Engineer: The binder covers a patch of strands and neighbouring loops on an inhibitor I9 domain-containing protein from Pezizomycotina.

The target is: MPTYIVTCKDDASPEQVESAKQHAKDQGGKITHEYSLIKGFAVEYPNDAVQTLESHEHIQTVEADQEVRTQ

The starting nanobody is: ELQLVESGGGLVQAGGSLTVSCAASGRKLSHFHQAWSRQAPGKERELVAGISHAGHTHYADTVKGRFTISRDNAKNTLYLQMNSLKPEDTAMYYCAAEPFSPSGGGDPHIYWGQGTQVTVSG

Here is the predicted structure of the unmutated complex.
């Protein structure tokens, strides 16, 4: 599964950020990192389902992790 | 490896404006999320503003509407524009960076600068 970088909305509460992470897990995603400096996380997520992340109420953006190299 | 150096701090009157900068070297800021934090004497360090590697910003309620975080990837420099400064904004301001791409070891690395002092009088 590709890795995506998820940024939550500026006004998202800690509980709303947790809700976004739980939504990602419920859709079959695996949280790989929780950021300290911004409201967001990295998640391995089904490419076919990325729209379900992008449409989430508390998610601002979803971006493919293009800096990840296979070798 | 990533090095962060803040500058631009100083003494400013209440109601005034100041821009602090964070020059990065060794690695590109576009590969990191960044933030500005501040610490006043006797207080805990407080996250003030954050910017994702892609440019999405977050602000603490205490500075929202007055401070603007930005990044110039070509100059590899992070900025904090501070307007309508208050004496309560007096603190040491630190820039910080965190890799946006998870490393295989799972060990998060947050890089910090040495800080730049901002003092608001009046």
């Amino acid at each position: 599964m590709p890795t995506y970088i998820v940024t939550c909305k500026d006004d998202a509460s800690p509980e709303q950020v947790e809700s976004a992470k739980q939504h990602a897990k419920d859709q079959g995603g695996k949280i790989t990192h929780e950021y300290s400096l911004i409201k967001g996380f990295a998640v391995e997520y089904p490419n076919d389902a990325v729209q379900t992340l992008e449409s989430h109420e508390h998610i601002q953006t979803v971006e493919a992790d293009q800096e990840v190299r296979t070798q | 490896e990533l090095q962060l150096v803040e500058s631009g701090g100083g003494l400013v009157q209440a109601g005034g404006s100041l821009t602090v900068s964070c020059a990065a070297s060794g690695r590109k800021l576009s590969h990191f999320h960044q933030a500005w934090s501040r610490q006043a004497p006797g207080k805990e360090r407080e996250l003030v503003a954050g910017i994702s590697h892609a440019g999405h910003t977050h602000y603490a309620d205490t500075v929202k509407g007055r401070f603007t975080i930005s990044r110039d990837n070509a100059k590899n420099t992070l900025y904090l524009q501070m307007n309508s400064l208050k004496p309560e904004d007096t603190a040491m301001y630190y820039c910080a960076a965190e890799p946006f791409s998870p490393s295989g070891g799972g060990d998060p690395h947050i890089y910090w600068g040495q800080g730049t002092q901002v003092t608001v009088s009046g």

Numbering is sequential along each chain, not an antibody scheme. How do they meet?

Analyst: The structures and binding effects are computed rather than measured, and may be mistaken. Binder A35, L47, A96 and E98 gather around target loop residue L37. CDR2 reaches target D10 and E63, while CDR3 extends over the strands.

Engineer: What does E98V do in CDR3?

Analyst: It is predicted to impair binding severely. E98 hydrogen-bonds to target H33 and the backbone of S36 and L37. Valine's side chain cannot make those bonds, which probably explains why the variant has no reliable placement.

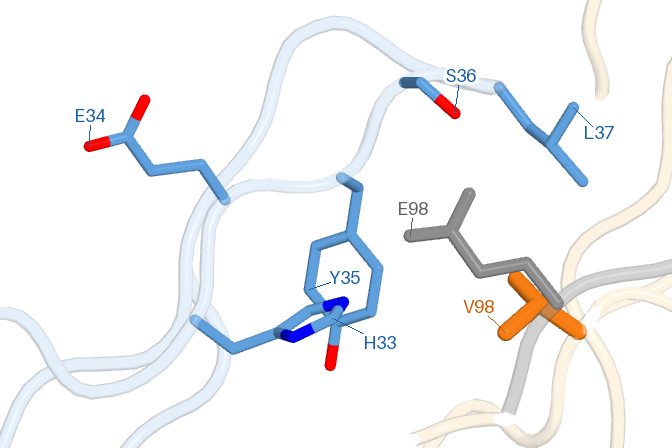
E98V beside target H33, S36 and L37, with the old side chain gray, the new one orange and target residues blue. The close-ups each come from a single predicted structure, whose polar contacts are dashed; only those that persist from model to model count as bonds in the text.

Engineer: And A35V, S52D, H58Y and F100R together?

Analyst: They are expected to hurt. Originally A35 rests on target L37, F100 on target I5, and H58 bonds to the target's C8 backbone. The new pose is uncertain. Arginine may suit that hydrophobic contact poorly, but no swap is isolated.

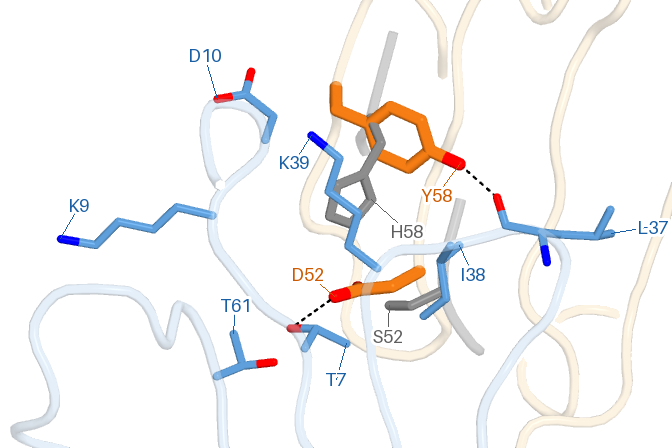
H58Y and S52D near target T7, D10 and K39.

Engineer: What about Q34L, H56I, H58R and I110L?

Analyst: Predicted binding hardly changes. I56 adds contact with target T7, and L110 with target S36 and L37. However, R58 loses the bond to target C8 and brings positive charge near target K39, so gains and losses may cancel.

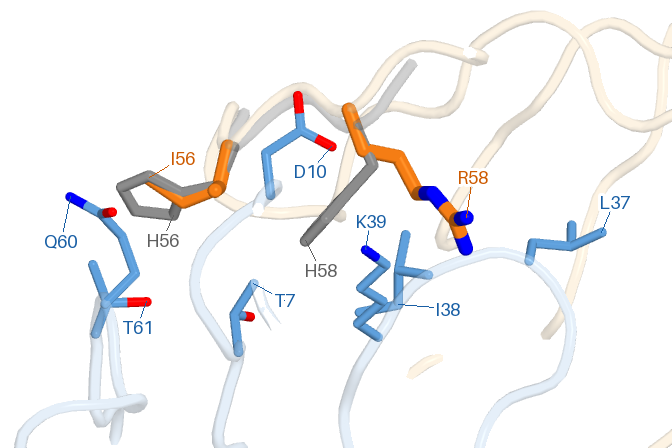
H58R and H56I near target T7, K39 and T61.

Engineer: And H58Q alone, in CDR2?

Analyst: This swap is expected to help. Glutamine keeps the bond to the target's C8 backbone, adds another to its K39 backbone and lies against its I38. A flexible amide that both donates and accepts hydrogen bonds seems suited to bridging these segments. Q58 enters the working design.

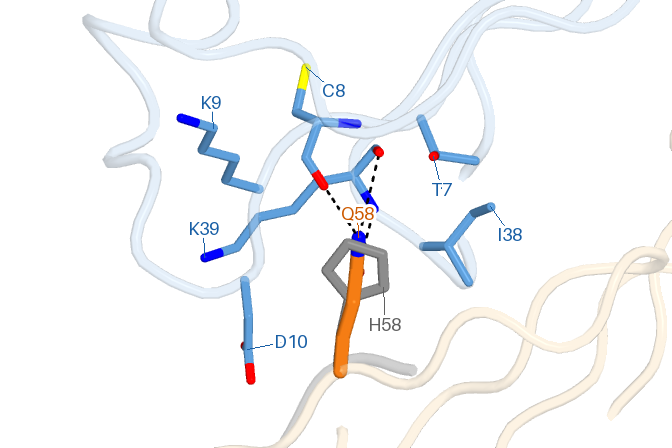
H58Q among target C8, D10, I38 and K39.

Engineer: How about T57K, Q58F, E98W and S101R?

Analyst: The variant is predicted to impair binding greatly, with no dependable pose. The aromatic replacements probably forfeit the bonds Q58 and E98 make to the target backbone. S101's bond to target D65 is also at risk.

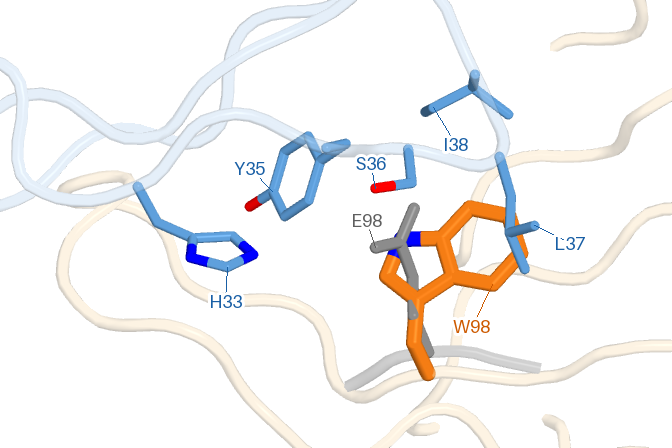
E98W, laid onto the earlier design's pose, beside target Y35, S36 and L37.

Engineer: What does G105L change?

Analyst: It is expected to make little difference. Neither residue at this CDR3 position holds a target contact. Elsewhere, binder E98 gains a bond to target H33, while binder P102 leaves target T3.

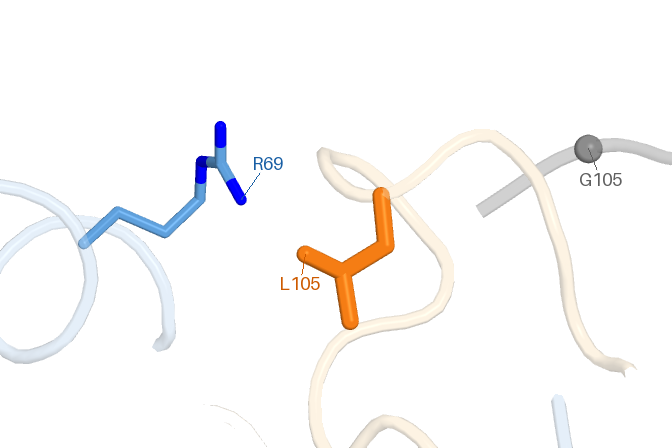
G105L with target R69, the old binder laid onto the new pose.

Engineer: And S30R in CDR1?

Analyst: Modelled binding stays about level. Neither serine nor arginine engages the target consistently, so the added charge apparently finds no partner. The working design still carries only H58Q.

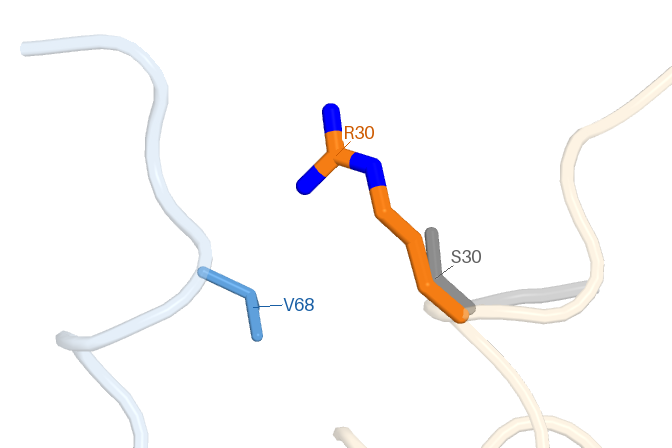
S30R shown with target V68.

Engineer: What happens with G50P, A96T, A97L and H109F?

Analyst: That set is expected to hurt. Positions 50, 96 and 97 keep their contacts with target L37, and 109 stays unengaged, but binder Y59 loses its backbone bond to target D10. Proline might distort CDR2, though the contacts do not establish that.

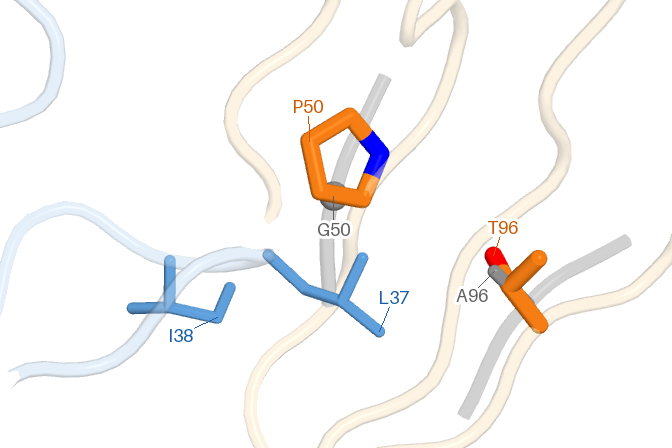
G50P and A96T beside target L37 and I38.

Engineer: And H33V, A35F, T57K and A96N?

Analyst: They are predicted to impair binding sharply, leaving the pose unresolved. In the working design, binder H33 lies against target Y35 and I38, and both alanines meet target L37. Bulky phenylalanine or polar asparagine may spoil that leucine's snug hydrophobic seat.

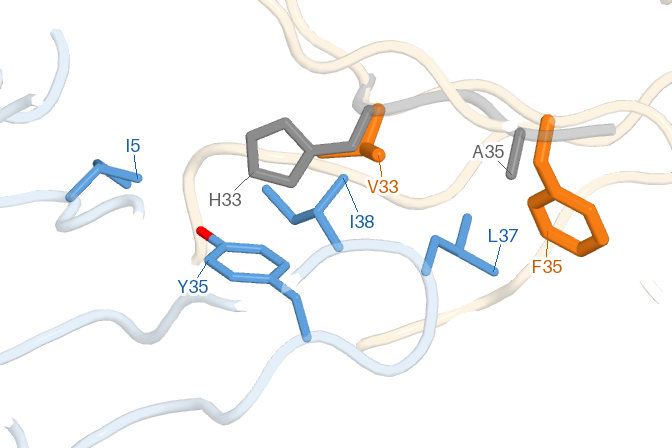
Binder H33V and A35F near target Y35, L37 and I38.

Engineer: What about H56I, S103R, G104H and G105L?

Analyst: Together they are predicted to improve binding. None of the replaced residues holds a steady contact in the working design. Now I56 meets target T7 and T61, R103 hydrogen-bonds to target T3, and H104 to target D65, while L105 stays free. The added packing and polar bonds plausibly share the credit, and all four swaps carry forward.

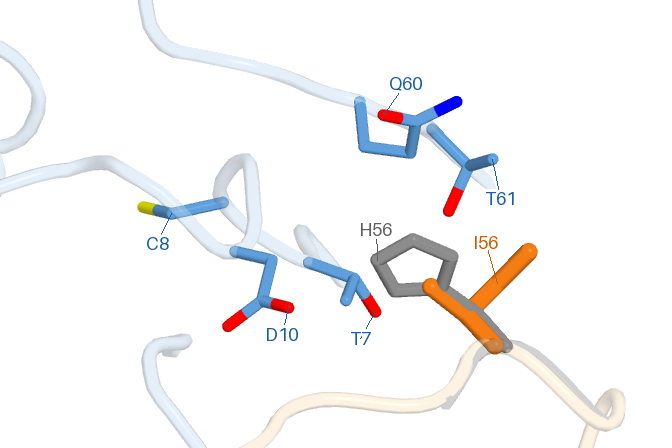
H56I beside target T7 and T61.

Engineer: How do H31D, Q58S, F100Y and P108G fare?

Analyst: They are expected to hurt badly. S58 still touches target D10 but loses the backbone bonds to target C8 and K39, presumably being too short. G108 gives up most of proline's contact with target H33. D31 only grazes target V68, and Y100 keeps phenylalanine's contacts.

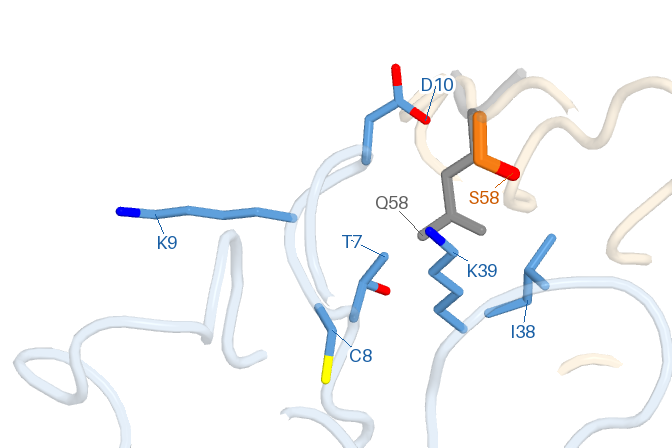
Q58S near target C8, D10 and K39.

Engineer: And H31Y, A54L, I56Y and F100A?

Analyst: This combination is expected to help. L54 lies against target E63, which alanine only brushes. Y56 trades target T7 for Q60 while keeping T61, and Y31 skims target R69. A100 loses packing on target I5 and V68 but retains its backbone bond to target Y35. Binder R103 exchanges its bond to target T3 for a salt bridge with target D65. These gains may outweigh the missing ring, and the variant becomes the working design.

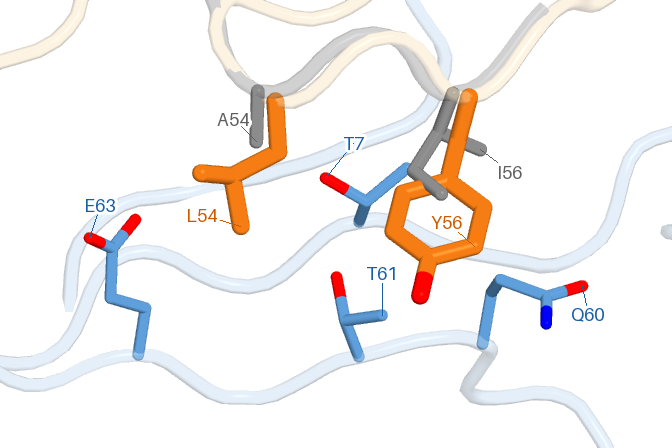
I56Y and A54L beside target Q60, T61 and E63.

Engineer: What of G50D, E98T, P99A and A100S?

Analyst: They are predicted to impair binding heavily, and no trustworthy pose emerges. Threonine probably cannot reach the target's S36 and L37 backbone as E98 does, while D50 would put charge beside the target's hydrophobic L37 and I38.

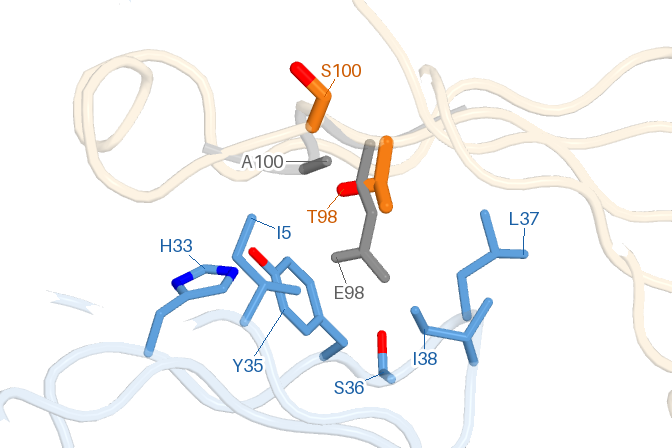
E98T and A100S near target Y35, S36 and L37.

Engineer: And R27Q, Y31R, G50S and A96S?

Analyst: These are expected to hurt a great deal. The CDR1 swaps lose faint contacts with target Q71 and R69, yet S96 still meets target L37 and S50 gains a bond to its backbone. The contacts do not explain so large a drop; burying hydroxyls beside leucine is one possible cost.

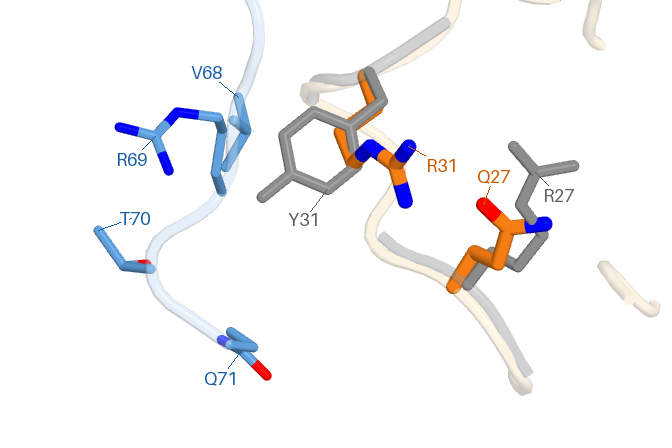
Y31R and R27Q with target R69 and Q71.

Engineer: How about K28S, S52L, A96F and P102E?

Analyst: The prediction is that they impair binding severely, with the placement uncertain. Phenylalanine may crowd target L37 where A96 fits, and glutamate introduces charge where P102 nestles against target T3 and A42.

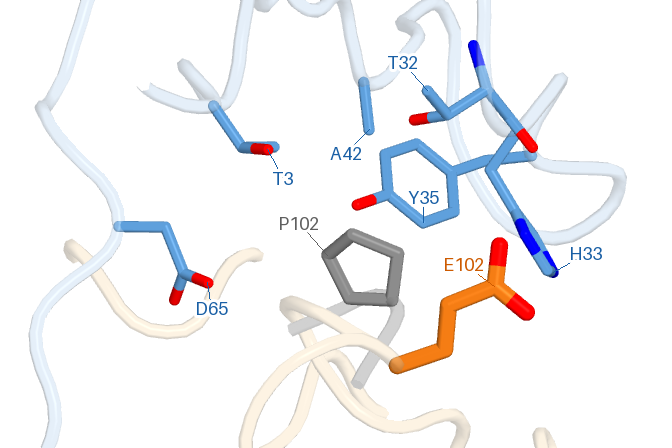
P102E near target T3 and A42.

Engineer: And Y31R, S52Y, E98G and L105N?

Analyst: This variant is expected to hurt greatly and lacks a reliable pose. Glycine removes the carboxylate that bonds to the target's S36 and L37 backbone. L105's packing on target H33, present in the working design, may also suffer, and tyrosine may be too large where S52 skims target T7 and I38.

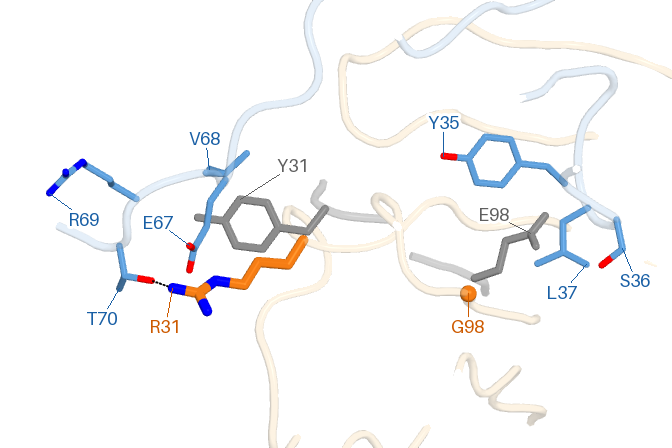
E98G and Y31R with target S36, L37 and R69.

Engineer: Which design comes out best overall?

Analyst: The one carrying H31Y, A54L, H56Y, H58Q, F100A, S103R, G104H and G105L. It is predicted to bind far better than the start, with a confidently modelled interface.

Its sequence is: ELQLVESGGGLVQAGGSLTVSCAASGRKLSYFHQAWSRQAPGKERELVAGISHLGYTQYADTVKGRFTISRDNAKNTLYLQMNSLKPEDTAMYYCAAEPASPRHLGDPHIYWGQGTQVTVSG

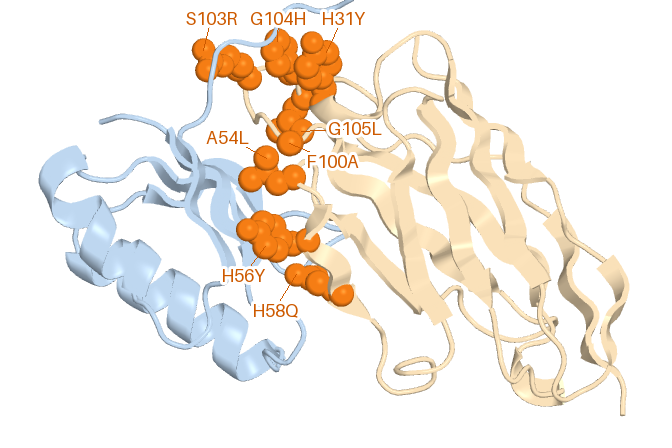
The whole final complex, target pale blue and binder pale orange, with side chains that differ from the start as orange spheres.

Engineer: So what does this target want from a binder?

Analyst: The predictions favor polar side chains that reach its backbone: glutamate at binder 98 for target S36 and L37, and glutamine at binder 58 for target C8 and K39. Single swaps support both.

Grouped swaps suggest, less firmly, small nonpolar residues at binder 35, 50 and 96 around target L37, larger packing residues at binder 54 and 56 over target E63, Q60 and T61, and arginine at binder 103 for target D65. Binder 100 can keep its backbone bond without a ring.

The predictions argue against replacing E98, shortening Q58 to serine, or adding bulk or polarity at the small positions around target L37.